Scientist: The target is an acylphosphatase-like domain-containing protein from unclassified Candidatus Micrarchaeota: MSEMVQTTVMVQGDVDSQKFKAACTNAARALALKGTINPLGQGSAKVVVRGRKDAITAFTAKLSGMGAETVNVLHTIPVNQAKQGYLNFTT

The starting nanobody, numbered sequentially, is: QVQLQESGGGLVQAGGSLRLSCAASGNPYEFLVLGWYRQAPGKEREFVAAIGWLGNTAYADSVKGRFTISRDNAKNTVYLQMNSLKPEDTAVYYCASFNGDYWGQGTQVTVSS

Predicted complex (target, then binder):
Amino acid sequence: MSEMVQTTVMVQGDVDSQKFKAACTNAARALALKGTINPLGQGSAKVVVRGRKDAITAFTAKLSGMGAETVNVLHTIPVNQAKQGYLNFTT
Amino acid sequence: QVQLQESGGGLVQAGGSLRLSCAASGNPYEFLVLGWYRQAPGKEREFVAAIGWLGNTAYADSVKGRFTISRDNAKNTVYLQMNSLKPEDTAVYYCASFNGDYWGQGTQVTVSS
Repeated sequence: MSEMVQTTVMVQGDVDSQKFKAACTNAARALALKGTINPLGQGSAKVVVRGRKDAITAFTAKLSGMGAETVNVLHTIPVNQAKQGYLNFTT
Repeated sequence: QVQLQESGGGLVQAGGSLRLSCAASGNPYEFLVLGWYRQAPGKEREFVAAIGWLGNTAYADSVKGRFTISRDNAKNTVYLQMNSLKPEDTAVYYCASFNGDYWGQGTQVTVSS
């Protein structure tokens, strides 16, 4: 069974649109991931996801197909060390 | 609580270098990911660079190859080394935490031609 982690990802590209946010939300929910997406402006966004490590790996692989030109994983931490709680995936 | 304090801004000639510092204090779990943003007059704030606790980085395309972000976790400090500066790099530079949405007050960088 895969470890529960929280991963912070920076994405760049066509990532400010409602289309991208909806695609992220749908993909995260399909993979039972919680977290959030926060636009940072100028084609950049921060995505925080919490869930199974294998699900997060699948999620980050999908980001390129949804409009992200670059995907940079900045940090991964086990859930028991993460401060922020998430009940679902929000935009 | 988190406090972020930028320093190192100033006036520099085009082609020159500056090093910005961001000293963070408070709960370390609020600075696992830190970044730099900038805002020029009349423009939207834009992402410059970010760094995770273990050193993973991301850069805006406009600064790749010229700017380097680094951190010293023992000092809770993040650095932005800015080389080959151009007049279009003129802006207020803000340090920010990604987890807590905390921002510093900004430091002015002015690049003269």

The structures and outcomes we discuss are computed, plausible but unverified by measurement.

What does N27→S + G52→N do to the nanobody?

Colleague: The pair is predicted to be harmful. Originally, N27 in CDR1 grazes the target's K83, and G52 in CDR2 grazes its L74. The variant cannot be placed reliably on the target, so its contacts are unknown. A side chain may crowd the space glycine leaves, but either mutation could be responsible.

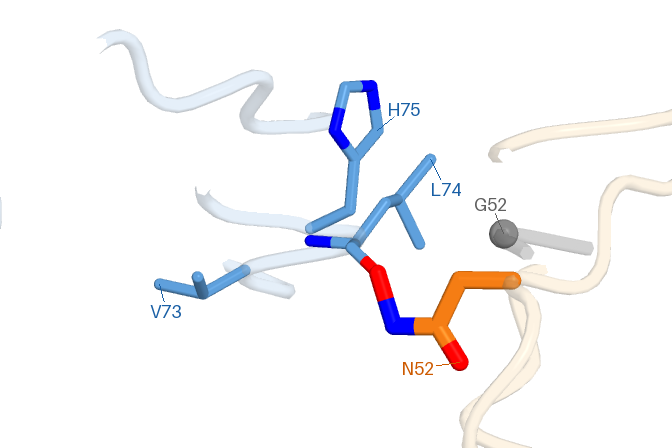
G52→N near the target's V73, L74 and H75, with the old side chain gray, the new one orange and target residues blue. These views use one predicted model apiece and draw its polar contacts as dashes; the text follows the consensus of the predictions, so the two can differ.

Scientist: And G52→F + F98→E?

Colleague: That is computed to be unfavorable, again without a dependable binding pose. F98 in CDR3 normally rests against the target's M10, L40 and K46. A charged glutamate probably suits that largely greasy patch poorly, and the bulk added at 52 may also interfere.

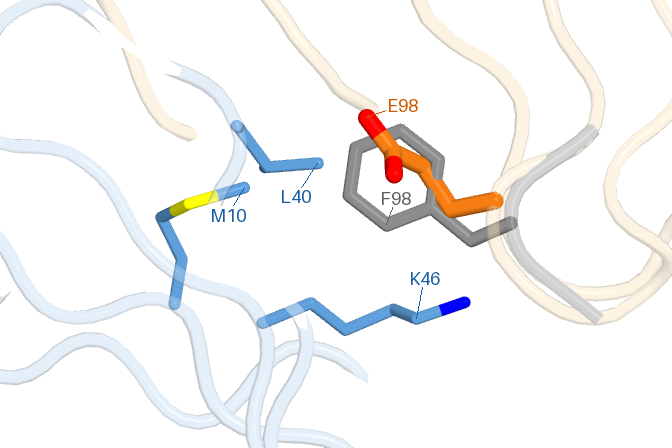
F98→E, overlaid on the earlier design's pose, with the target's M10, L40 and K46.

Scientist: What about Y29→N + G52→A?

Colleague: This variant is expected to be a weaker binder. Y29 in CDR1 only brushes the target's Q81 and K83, and no trustworthy new pose emerges. Even alanine may be too large at 52, although every replacement there comes with another mutation.

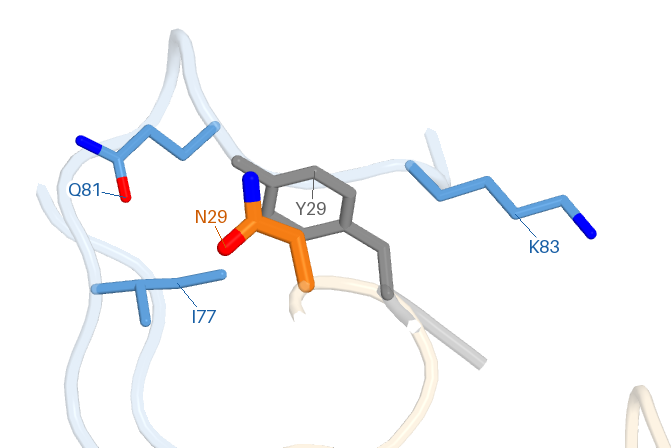
Y29→N beside the target's I77, Q81 and K83.

Scientist: How does L32→I + N56→E fare?

Colleague: It is predicted to be harmful. The binder's L32 lies against the target's H75, while N56 hydrogen-bonds to the V73 backbone and touches L74. The new pose is uncertain, but glutamate is longer and lacks asparagine's donor group, so it might not preserve that bond.

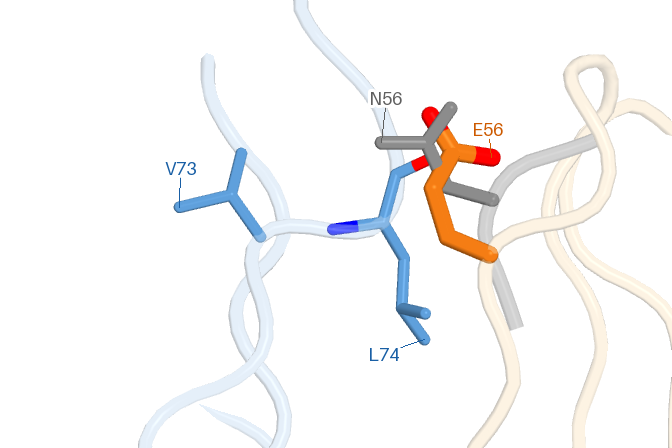
N56→E beside the target's V73 and L74.

Scientist: What if CDR1 takes N27→F + Y29→D?

Colleague: The step is computed to be unfavorable, and the starting design remains the current lead. Both original residues only skim the target near K83. With no credible pose for the variant, the contacts don't explain the loss.

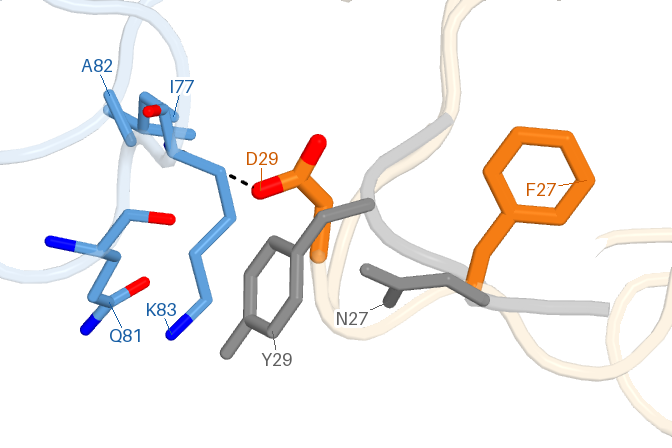
N27→F + Y29→D near the target's I77, Q81, A82 and K83.

Scientist: What happens with L32→Y + N99→D?

Colleague: This is expected to be a much stronger binder, and it becomes the current lead. The larger ring at 32 keeps the target's H75 and also reaches I77. N99 in CDR3 brushes the target's T8 and K46, whereas D99 has no lasting contact. Framework residue F47 gains packing and a backbone-to-backbone hydrogen bond with the target's L40, though the binder's D61 now sits near the like-charged target E69. The interface seems to settle more broadly, and neither mutation can take sole credit.

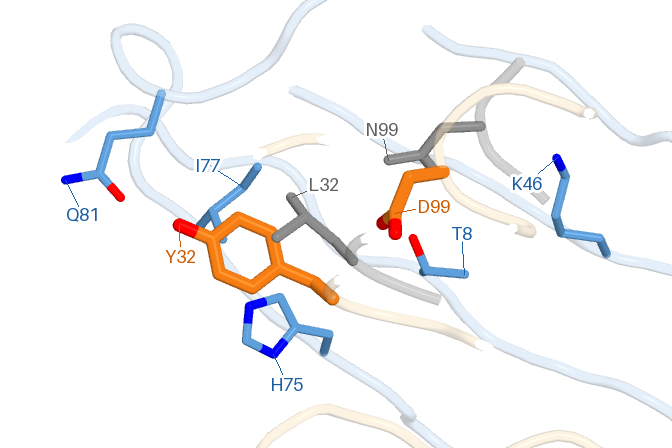
L32→Y + N99→D with the target's T8, K46, H75, I77 and Q81.

Scientist: From there, Y29→E + L54→D?

Colleague: The pair is predicted to be helpful and is carried forward. Y29 leans on the target's Q81 in the preceding design, while E29 lightly meets K83. In CDR2, L54 has no stable contact and D54 just reaches the target's H75. Acid near lysine and less exposed hydrophobic surface could both help, but such faint contacts settle little.

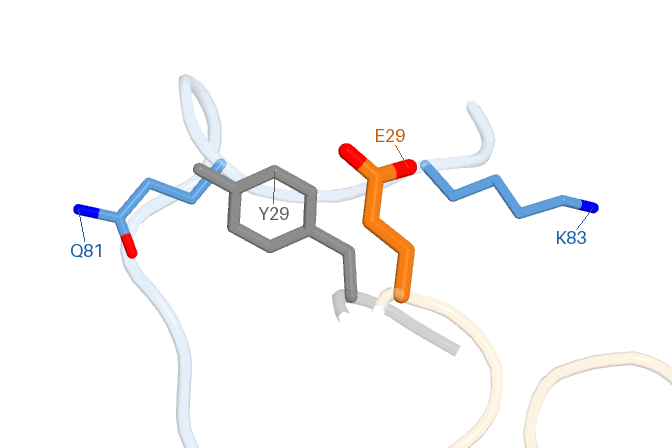
Y29→E beside the target's Q81 and K83.

Scientist: And E30→D + F31→L?

Colleague: Computed to be favorable, this gives a new current lead. In the preceding design, E30 rests against the target's K83. The shorter D30 adds a salt bridge to it, and the binder's E29 closes in too. Neither residue at 31 engages the target steadily, so better charge pairing is a plausible explanation, though it isn't isolated.

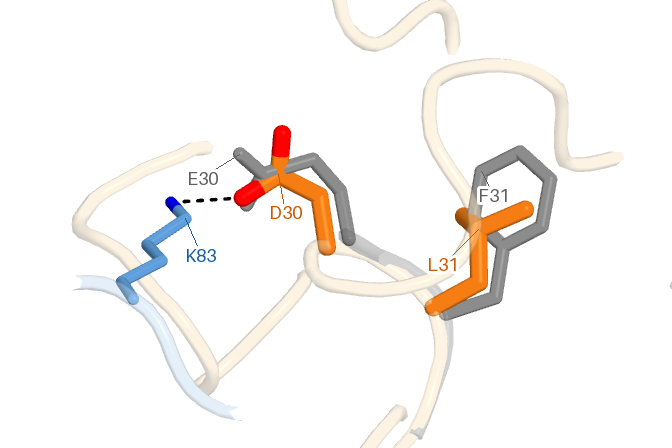
E30→D + F31→L with the target's K83.

Scientist: What does D30→Y + A58→N do?

Colleague: It is predicted to be very harmful. Y30 still touches the target's K83 but cannot form the salt bridge. In CDR2, N58 keeps alanine's contacts with the target's M10 and N72, reaches L74, and hydrogen-bonds to Q12 and N72. Those additions apparently don't offset the lost charge pair, or a polar group may be costly beside M10 and L74.

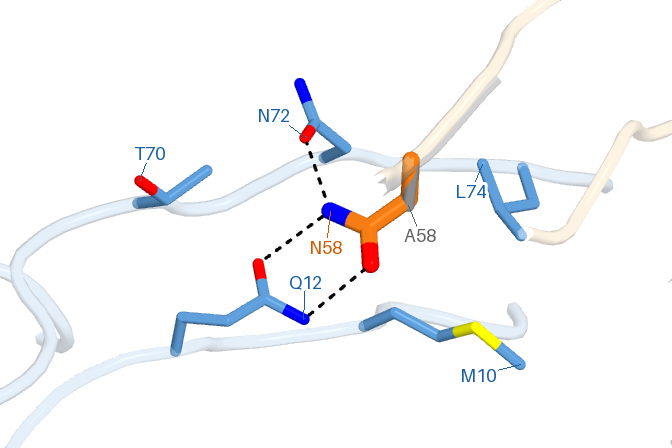
A58→N among the target's M10, Q12, T70, N72 and L74.

Scientist: How about D54→E + F98→G?

Colleague: A far weaker binder is expected. E54 gains a hydrogen bond to the target's H75, and G98 retains the backbone bond to K46. But removing the ring gives up packing against the target's M10 and L40. That lost hydrophobic cover is the likelier cause, consistent with the earlier F98→E step.

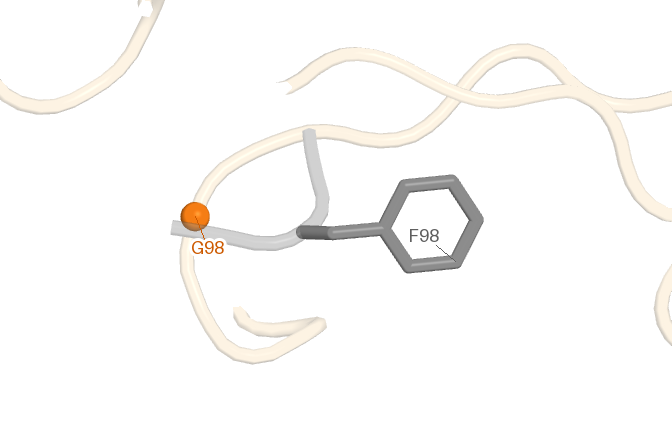
F98→G, with the old binder overlaid on the new pose and no target residue close enough to draw.

Scientist: And V33→I + Y59→L?

Colleague: That step is computed to be strongly unfavorable. I33 in CDR1 adds the target's H75 to valine's contacts with T8 and L74. In CDR2, Y59 only grazes the target's Q12, while L59 bonds to it through its backbone. Although F98 gains contacts, the binder loses Y37's packing with L40, F47's backbone bond to L40 and N56's bond to V73. Extra bulk at 33 or the missing tyrosine may shift the whole binding face.

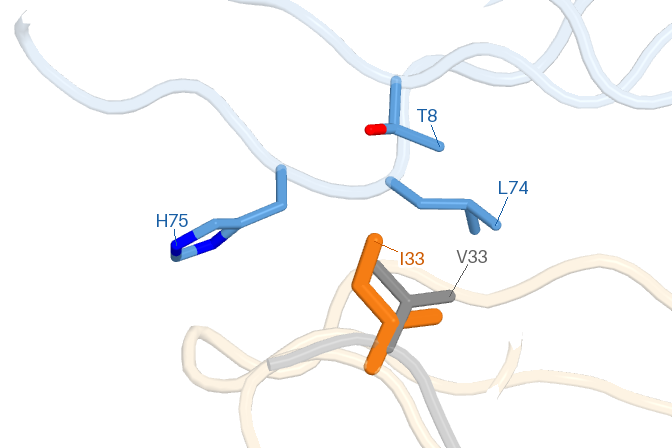
V33→I against the target's T8, L74 and H75.

Scientist: What about Y32→L + W53→Y?

Colleague: It is predicted to be harmless, with no clear gain, so the current lead stays. L32 keeps the target's H75 but loses I77. In CDR2, both W53 and Y53 meet H75 only faintly. The I77 contact therefore looks dispensable here, which cautions against crediting tyrosine alone for the L32→Y + N99→D gain.

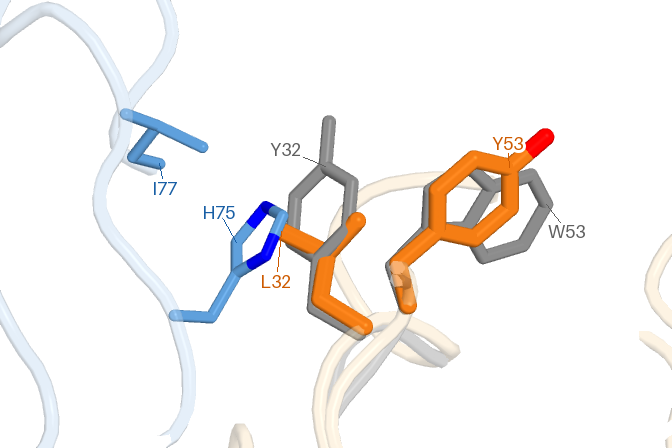
Y32→L + W53→Y near the target's H75 and I77.

Scientist: How does V33→Q + Y59→S turn out?

Colleague: The prediction is that it is very harmful. Q33 keeps valine's contacts, hydrogen-bonds to the target's T8 and reaches H75, while S59, like tyrosine, only skims Q12. The binder's N56 again loses its bond to the target's V73 backbone. Both larger residues at 33 accompany that loss, but both variants also lack Y59.

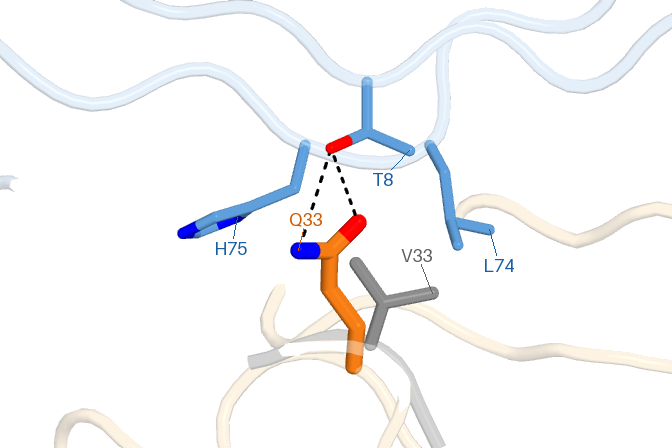
V33→Q with the target's T8, L74 and H75.

Scientist: And Y59→L + D99→H?

Colleague: This one is expected to bind much more weakly. L59 again makes a backbone bond to the target's Q12. H99 brushes the target's Q6 and Q84, whereas D99 in the current lead brushes K83. The binder's E29 gains a bond to the K83 backbone, so the contacts give no clear explanation. Y59 might support the binder's own structure, or losing the acid at 99 might matter.

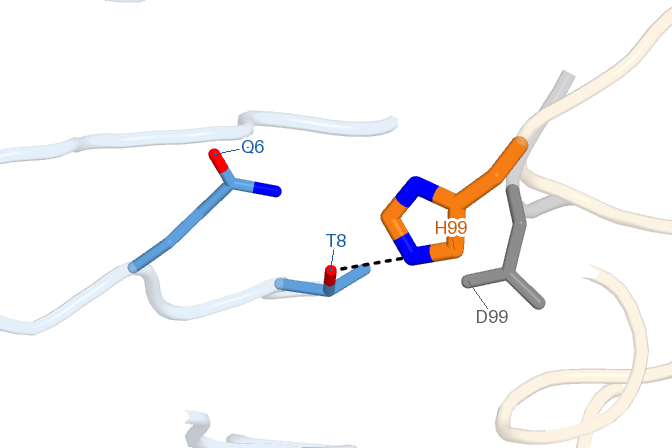
D99→H near the target's Q6 and T8.

Scientist: What comes of T57→V + G100→R?

Colleague: They are computed to be about neutral and aren't kept. V57 in CDR2 stays marginal to the target's N72 and L74, as threonine does. In CDR3, G100 grazes the target's K46, while R100 brings positive charge near K83. The salt bridge to that lysine passes from the binder's D30 to E29, suggesting either acid can serve.

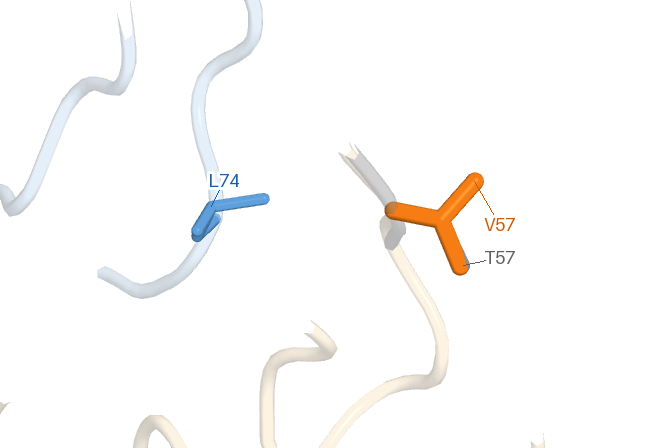
T57→V beside the target's L74.

Scientist: What about D99→F + Y102→T in CDR3?

Colleague: That pair is predicted to be harmful. Both original residues lightly touch the target's K83. F99 instead skims Q6 and T8, and T102 makes no persistent contact. Removing negative charge near the lysine could contribute, as with D99→H, but these contacts are too slight to be sure.

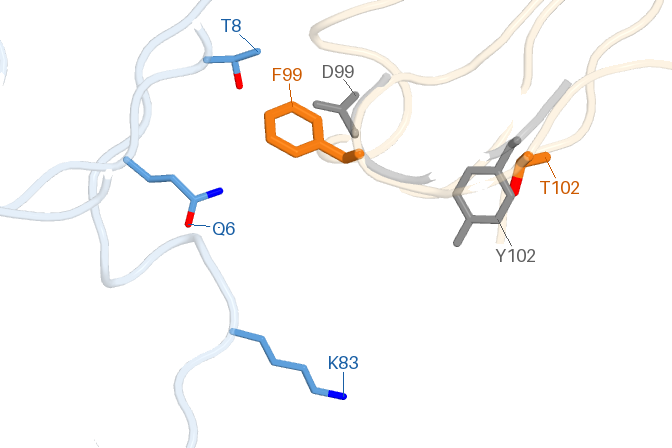
D99→F + Y102→T with the target's Q6, T8 and K83.

Scientist: And E29→K + W53→R?

Colleague: Binding is expected to be about unchanged, and the current lead stays. K29 still lies against the target's K83 and adds Q81, while R53 meets H75 more closely than tryptophan does. Tolerating this charge reversal suggests that the acid at 29 is optional while the binder has D30.

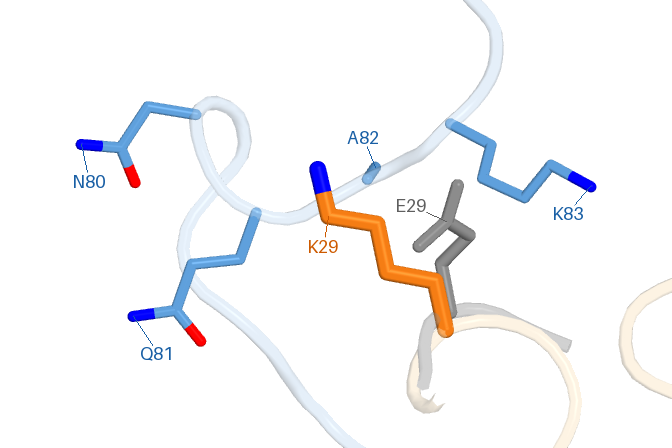
E29→K near the target's N80, Q81, A82 and K83.

Scientist: Which design comes out best overall?

Colleague: The one carrying Y29→E + E30→D + F31→L + L32→Y + L54→D + N99→D. It is expected to be a much stronger binder than the start, with a confidently modelled interface. Its sequence is: QVQLQESGGGLVQAGGSLRLSCAASGNPEDLYVLGWYRQAPGKEREFVAAIGWDGNTAYADSVKGRFTISRDNAKNTVYLQMNSLKPEDTAVYYCASFDGDYWGQGTQVTVSS

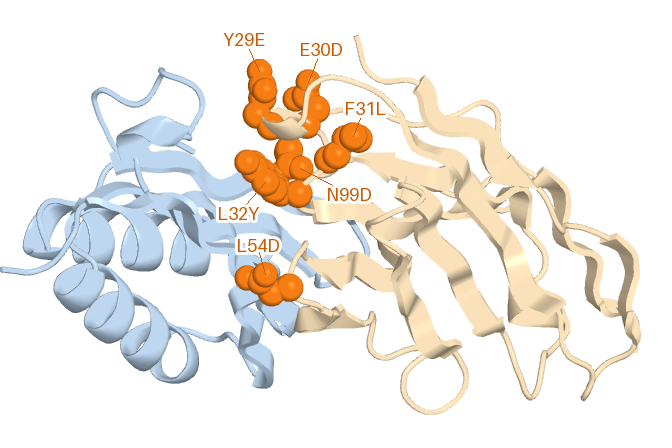
The whole final complex, with the target pale blue, the binder pale orange and side chains that differ from the start as orange spheres.

Scientist: So what does this target want from a binder?

Colleague: The predictions favor hydrophobic cover across its strands. The binder's aromatic F47 and F98 cover the target's M10 and L40, with Y37 also on L40. Small side chains fit alongside: V33 against the target's T8 and L74, and A58 against M10 and N72. Tyrosine or leucine at 32 meets the target's H75.

Polar contacts frame that patch. The binder's F47 and F98 bond through their backbones to the target's L40 and K46, N56 bonds to the V73 backbone, and K64 to T70. An acid in CDR1, here D30, pairs with the target's K83.

Since mutations come in pairs, the cautions are tentative. The predictions favor keeping the binder's G52, N56, Y59 and D99, and disfavor enlarging 33 or 58, removing the ring at 98, or replacing D30 with tyrosine. Positions 53, 57 and 100 look more forgiving. Above all, they favor preserving the central packing and backbone bonds over adding new hydrogen bonds at their expense.